Substitutions in a nanobody directed at a DUF2007 domain-containing protein from Acidaminobacter sp.

Target sequence: MYKIPMNNPFEADLFASMLEAEGIPYTVVDHSSLVFDGLFQMTMGWGHVEVPEEFRDAAEVLRKNFDDYVKNRAESGV

Starting nanobody (VHH): QVQLVESGGGLVQAGGSLRLSCAASGFTSDVWRMEWYRQAPGKEREGVASIGNGGHGTRYADSVKGRFTISRDNAKNTVYLQMNSLKPEDTAVYYCNVFARVAPLGYEDYWGQGTQVTVSA

A model of the two together, with the target as the first chain:
């Protein structure tokens, strides 16, 4: 499985919806269920999305579009 | 040809309501997200609300949460903004944005020209 880091559950949900639109199978894995201590989350990140290795290249292209979307929206507050 | 047509703006008294519409035409495939932005005179453009395909991933700016409702009609590729309990600080030009899948793995932004909303005290 190819792992794609995510900063928070909102970004994971949005990126997963882009993967769904392309027909790319995925699994969302978060670290919140592994942690009693918020320090672990700060150092390990929120979690990631996994895709099969055969979809690695497609997922990376999609991630670039997603990153551009997120960057352009972060400055506007939504 | 891609076209965004905004409507529903106007002058309203504080406490009143307006419903904005943005009709998106010329899109042959999925419109991933539809969003509303606004810009008051002398201020930077700010996000108001956004909605994803199937209504998933709905978000609001804190300043409008509980007062504004975004919705979409996928059959018409139209997004709506129901604005209730309007305040003078909601006065702005409201812009529609569409983020659409235009090719496999390819996405683009499209913007409307804006509609004026004026809320009088």
């Amino acid at each position: 499985m190819y792992k794609i880091p995510m900063n928070n559950p909102f970004e994971a949900d949005l990126f997963a919806s882009m993967l769904e639109a392309e027909g790319i199978p995925y699994t969302v894995v978060d670290h919140s269920s592994l942690v009693f201590d918020g320090l672990f989350q700060m150092t390990m990140g929120w979690g990631h999305v996994e895709v099969p290795e055969e979809f690695r290249d497609a997922a990376e292209v999609l991630r670039k579009n997603f990153d551009d979307y997120v960057k352009n929206r972060a400055e506007s507050g939504v | 040809q891609v076209q965004l047509v905004e409507s529903g703006g106007g002058l309203v008294q504080a406490g009143g309501s307006l419903r904005l519409s943005c009709a998106a035409s010329g899109f042959t495939s999925d419109v991933w997200r539809m969003e509303w932005y606004r810009q008051a005179p002398g201020k930077e453009r700010e996000g108001v609300a956004s909605i994803g395909n199937g209504g998933h991933g709905t978000r609001y700016a804190d300043s409008v949460k509980g007062r504004f409702t975004i919705s979409r009609d996928n059959a018409k590729n139209t997004v709506y903004l129901q604005m209730n309990s309007l305040k003078p600080e909601d006065t702005a030009v409201y812009y529609c944005n569409v983020f659409a899948r235009v090719a496999p793995l390819g996405y683009e932004d499209y913007w409307g020209q804006g509609t004026q909303v004026t809320v009088s005290a």

Residues are numbered sequentially along each chain, not by an antibody scheme. Every structure and binding effect here comes from computational prediction and scoring of the interface, not from measurement.

The site is mostly helical, with a nonpolar surface (target F10, L14, M18, L62 and Y69) accompanied by acidic E22 and basic R73. In the starting nanobody, CDR1 residues W32 and R33 lie against target L14 and Y69, and CDR3 residue F99 also meets Y69. Binder R101, L105 and Y107 gather around target E22, while binder E35 and D109 form salt bridges with target R73.

Mutant 1. N97->Q/F99->G/L105->H is predicted to impair binding severely, and the starting sequence remains the working design. These CDR3 substitutions replace a hydrogen-bond partner of target R73, the ring against target Y69, and a leucine resting on target E22, A58, V61 and L62. Lost nonpolar contact is a plausible cause, but the mutant cannot be placed reliably.

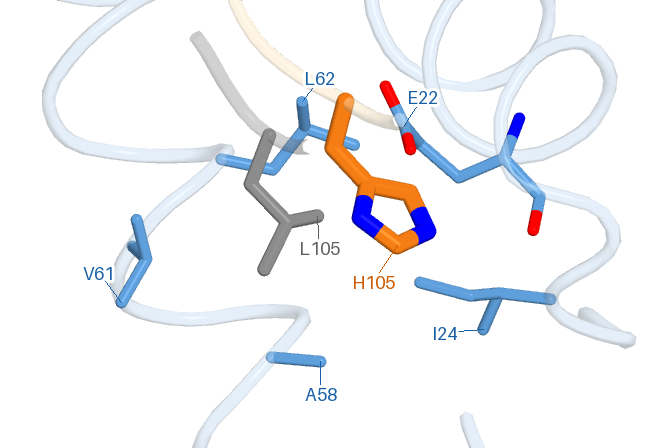
L105->H overlaid on the earlier pose near target E22, A58, V61 and L62, with the old side chain gray, the new one orange and target residues blue. Here and below, any dashes link polar atoms that lie close in one sampled model; the text goes by what most predictions agree on, which may be fewer bonds.

Mutant 2. With G47->R/L105->I/Y107->F, computed binding goes down. Phenylalanine lacks the hydroxyl with which Y107 probably bonds to target E22, and arginine adds bulk where the framework backbone bonds to target S76. No dependable pose emerges to show which matters.

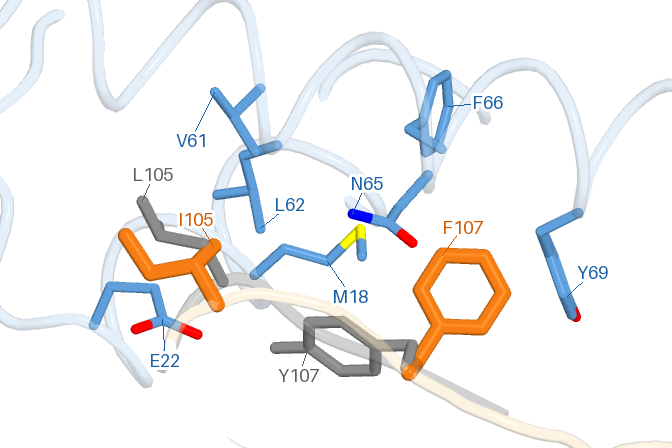
Y107->F and L105->I superimposed on the earlier pose, with target M18, E22, L62 and N65.

Mutant 3. V48->N/P104->L/Y107->I is inferior by the score. Framework V48 and CDR3 P104 only graze the target, whereas Y107 contacts target M18, L62 and N65 and hydrogen-bonds to E22. Losing its ring and hydroxyl may be responsible, although the new pose is uncertain.

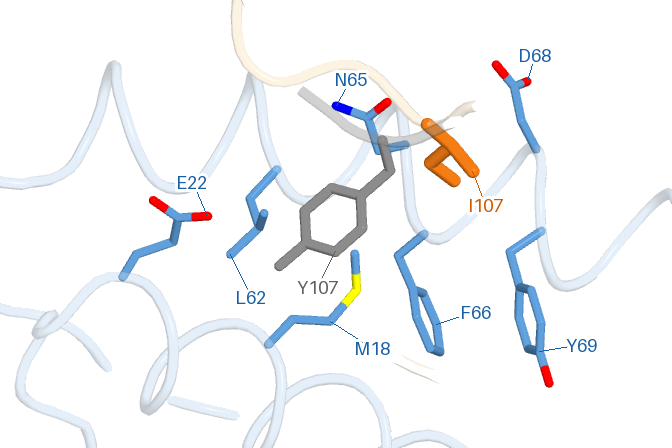
Y107->I laid over the earlier pose beside target M18, E22, L62 and N65.

Mutant 4. S50->T/Y107->W/D109->L is predicted to improve binding and becomes the working design. Tryptophan, which also combines a ring with a hydrogen-bond donor, keeps the tyrosine's contacts, reaches target A21 and adds a backbone hydrogen bond to target N65. L109 trades the salt bridge with target R73 for packing against Y69 and N72, while CDR2 position 50 makes no persistent contact in either form. Binder F99 gains target M18 as W32 and R33 shed some contacts. Broader nonpolar coverage by CDR3 may explain the gain.

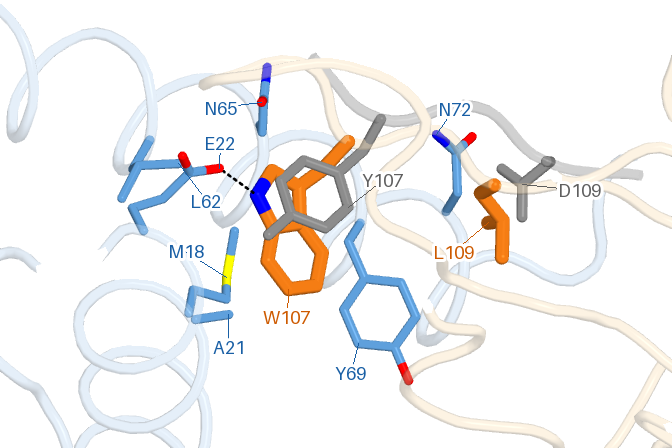
Y107->W and D109->L with target M18, A21, E22, N65, Y69 and N72.

Mutant 5. After F99->L/R101->Y/L105->Y, the modelled interface deteriorates sharply. The ring against target M18 and Y69 is removed, as is the charge paired with target E22, and a larger residue replaces the leucine beside target A58 and L62. Any of these could contribute, and no trustworthy pose is available.

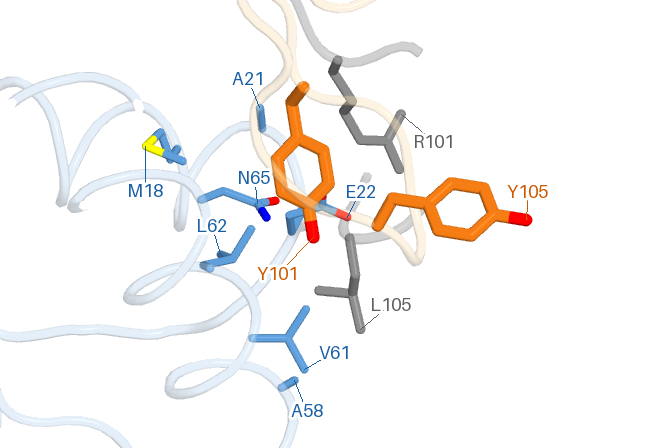
L105->Y and R101->Y overlaid on the earlier pose, near target E22, A58 and L62.

Mutant 6. With G47->H/E108->R, computed binding goes up, and both substitutions are carried forward. Neither framework position 47 nor CDR3 position 108 contacts the target consistently, before or after. Elsewhere, binder R33 and F99 gain target L14, and binder Y37 bonds to the backbone of target R73. The effect appears indirect.

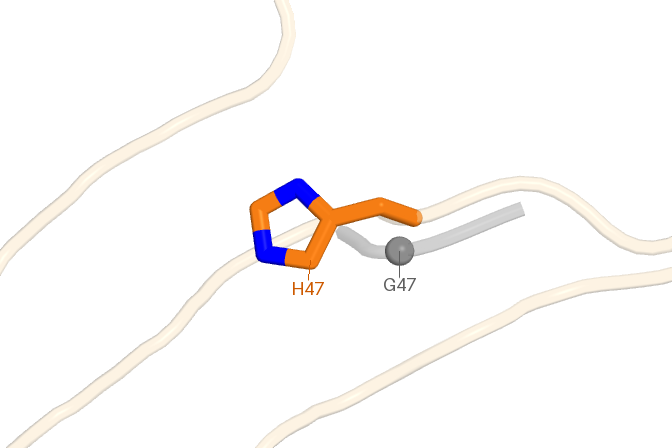
G47->H, with no target residue near enough to be drawn.

Mutant 7. N53->S/A100->G/G106->V is superior by the score and becomes the working design. In CDR2, S53 makes a hydrogen bond to target S17 that asparagine does not, and binder R33 gains packing against target Y69. Position 100 still lacks steady contact, and 106 still only brushes target E22 and N65. The new bond may help, but its contribution is not isolated.

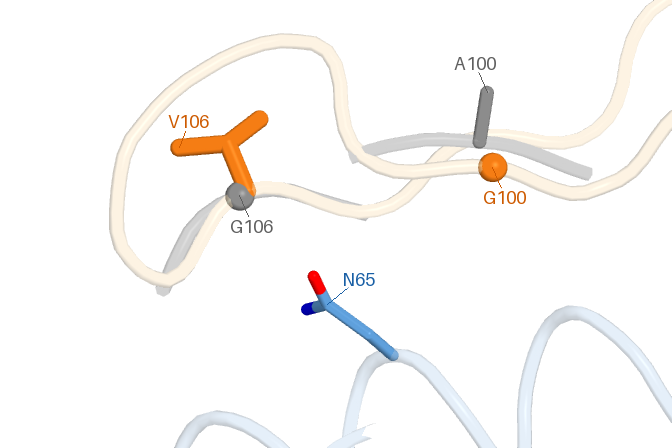
G106->V and A100->G beside target N65.

Mutant 8. P104->Q/V106->E is predicted to be harmless but brings no clear gain and is not kept. Old and new residues alike only skim target E22, and position 106 also N65, which probably explains the tolerance.

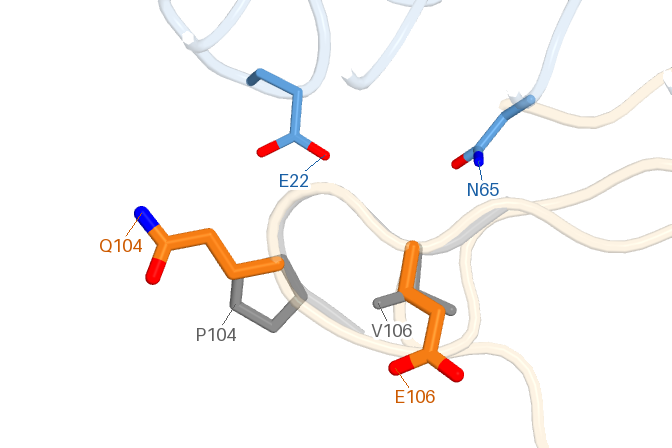
V106->E and P104->Q with target E22 and N65.

Mutant 9. G54->R/P104->R leaves computed binding about level, so the working design stands. From little or no contact, R54 in CDR2 gains a salt bridge to target E20, and R104 engages both the charge and backbone of target E22. Such pairs may only just repay the cost of displacing water.

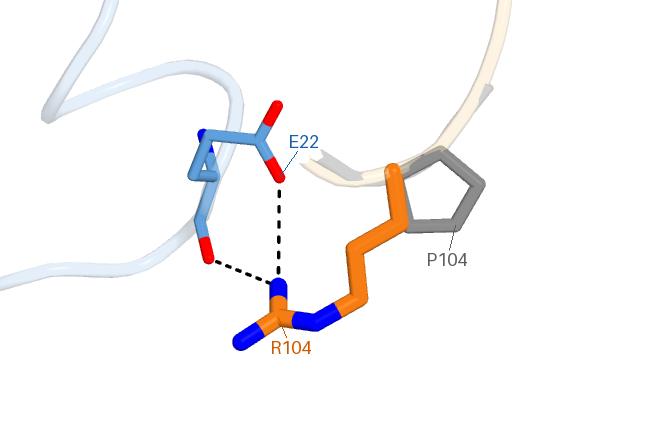
P104->R next to target E22.

Mutant 10. N97->D/F99->L/R108->K is predicted to be very harmful. D97 gains a salt bridge to target R73, but L99 loses target M18 while retaining L14 and Y69, and position 108 gives up a marginal contact with target N65. Binder V31 and R33 also lose contacts, though others appear. Leucine may be too small to span the nonpolar patch.

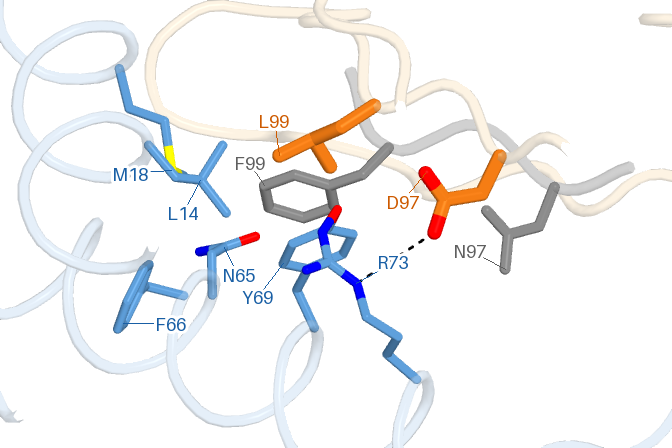
F99->L and N97->D among target L14, M18, Y69 and R73.

Mutant 11. L105->H/V106->N/W107->F is predicted to impair binding. H105 adds a hydrogen bond to target E22 but leaves A58 and L62. F107 touches target L62 yet loses A21 and the bond to E22, while N106 stays peripheral. The added polar contact apparently cannot offset these losses.

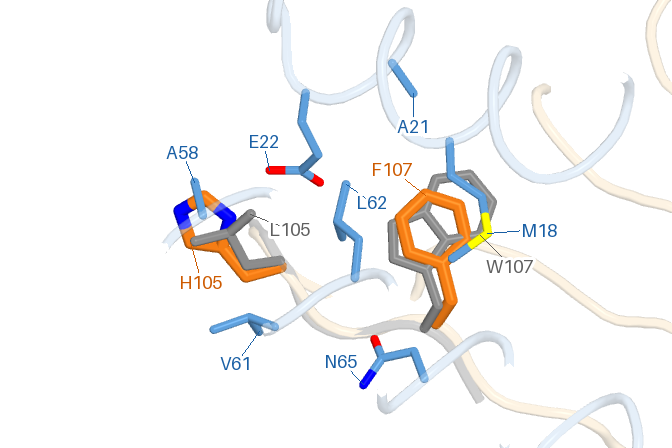
W107->F and L105->H with target A21, E22, A58 and L62.

Mutant 12. F99->M/P104->L/W107->V sends computed binding steeply down. Both aromatic residues lying against target M18 are replaced, and valine has no side-chain donor for target E22. These losses are likely causes, though the mutant has no reliable placement.

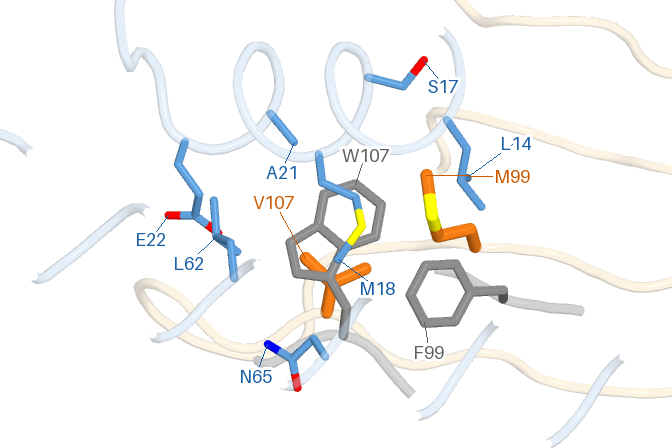
W107->V and F99->M superimposed on the earlier pose, with target L14, M18, A21 and E22.

Mutant 13. T50->P/S53->E/F99->W is far inferior by the score. CDR2 loses the contact that T50 by now makes with target F10, as well as the bond to target S17. W99 exchanges target L14 for N65, and binder R33 sits near the like charge of target R73. Backbone strain from proline or the larger ring could be displacing the loops.

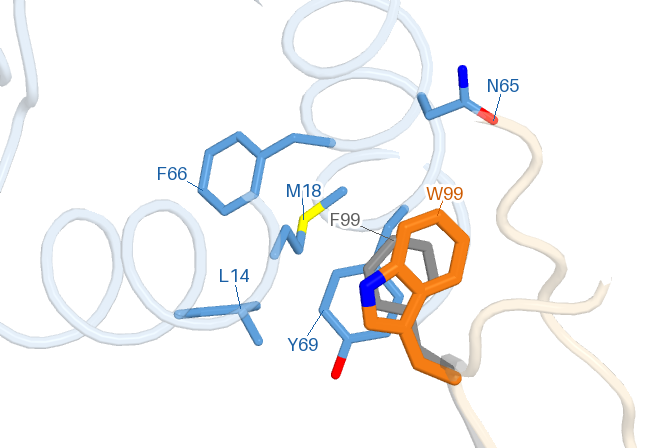
F99->W amid target L14, M18, N65 and Y69.

Mutant 14. Under R101->L/L109->E, the modelled interface deteriorates greatly. L101 still touches target E22 but cannot pair with its charge. E109 forms a salt bridge to target R73 and keeps Y69, but loses packing against N72 and R73. The new pair evidently does not compensate.

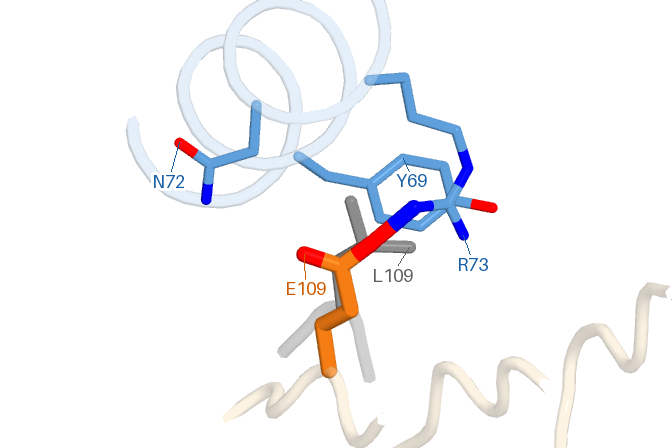
L109->E facing target Y69, N72 and R73.

Mutant 15. A103->S/P104->R is predicted to be neutral and is not adopted. Position 103 remains at the fringe of target E22. As in mutant 9, R104 adds a salt bridge and a hydrogen bond to E22 without apparent benefit, perhaps because binder R101 already pairs with it.

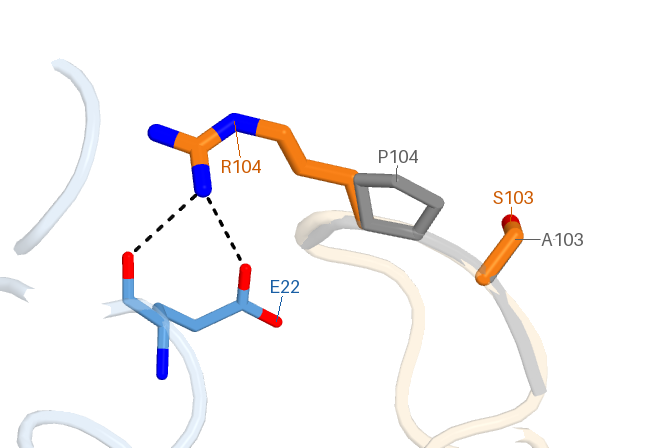
P104->R and A103->S near target E22.

Mutant 16. S29->D/V31->P/L109->R is predicted to impair binding heavily. CDR1 loses the contacts of V31 with target S17 and A21, and the faint one of S29 with A21. Binder R33 loses a bond to target F10 and packing against Y69. R109 retains target Y69 and N72 but not R73, possibly through charge repulsion.

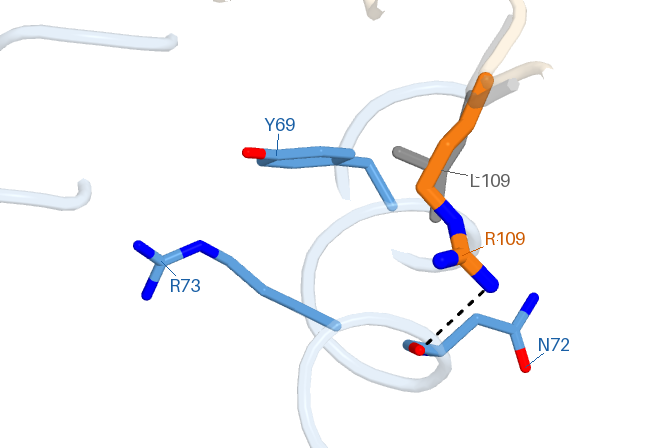
L109->R beside target Y69, N72 and R73.

The best design overall is mutant 7, which carries G47->H/S50->T/N53->S/A100->G/G106->V/Y107->W/E108->R/D109->L. Its computed binding is far better than that of the starting nanobody, and its interface is predicted with moderate confidence.

Final sequence: QVQLVESGGGLVQAGGSLRLSCAASGFTSDVWRMEWYRQAPGKEREHVATIGSGGHGTRYADSVKGRFTISRDNAKNTVYLQMNSLKPEDTAVYYCNVFGRVAPLVWRLYWGQGTQVTVSA

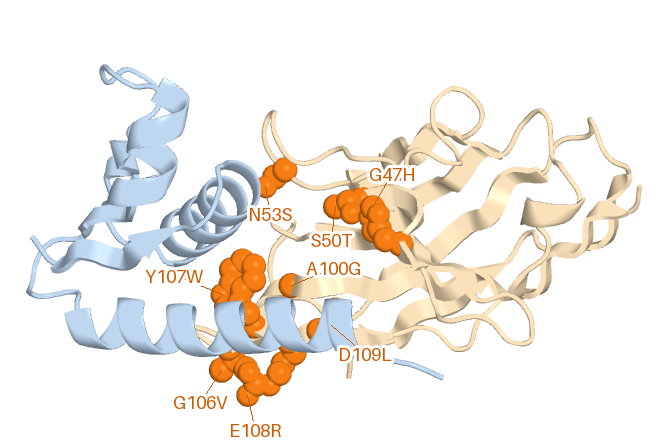
The whole final complex, with the target pale blue, the binder pale orange and side chains that differ from the start shown as orange spheres.

Against this target, the predictions favor a CDR3 that covers the nonpolar helical surface while satisfying target E22. This means phenylalanine at binder position 99 across target L14, M18 and Y69, arginine at 101 paired with E22, leucine at 105 against A58 and L62, tryptophan at 107 for both packing and hydrogen bonding, and leucine at 109 along Y69, N72 and R73. Binder V31, R33, T50 and S53 add support around target F10, L14 and S17, and binder E35 pairs with target R73.

Binder positions 103, 104 and 106 tolerate polar residues, but extra salt bridges bring no evident predicted gain. The combinations to avoid replace F99 or L105, strip the ring or donor from 107, remove the charge at 101, put a charge at 109, or introduce proline at 31 or 50. Because every mutant combines substitutions, each preference for a single position remains an inference.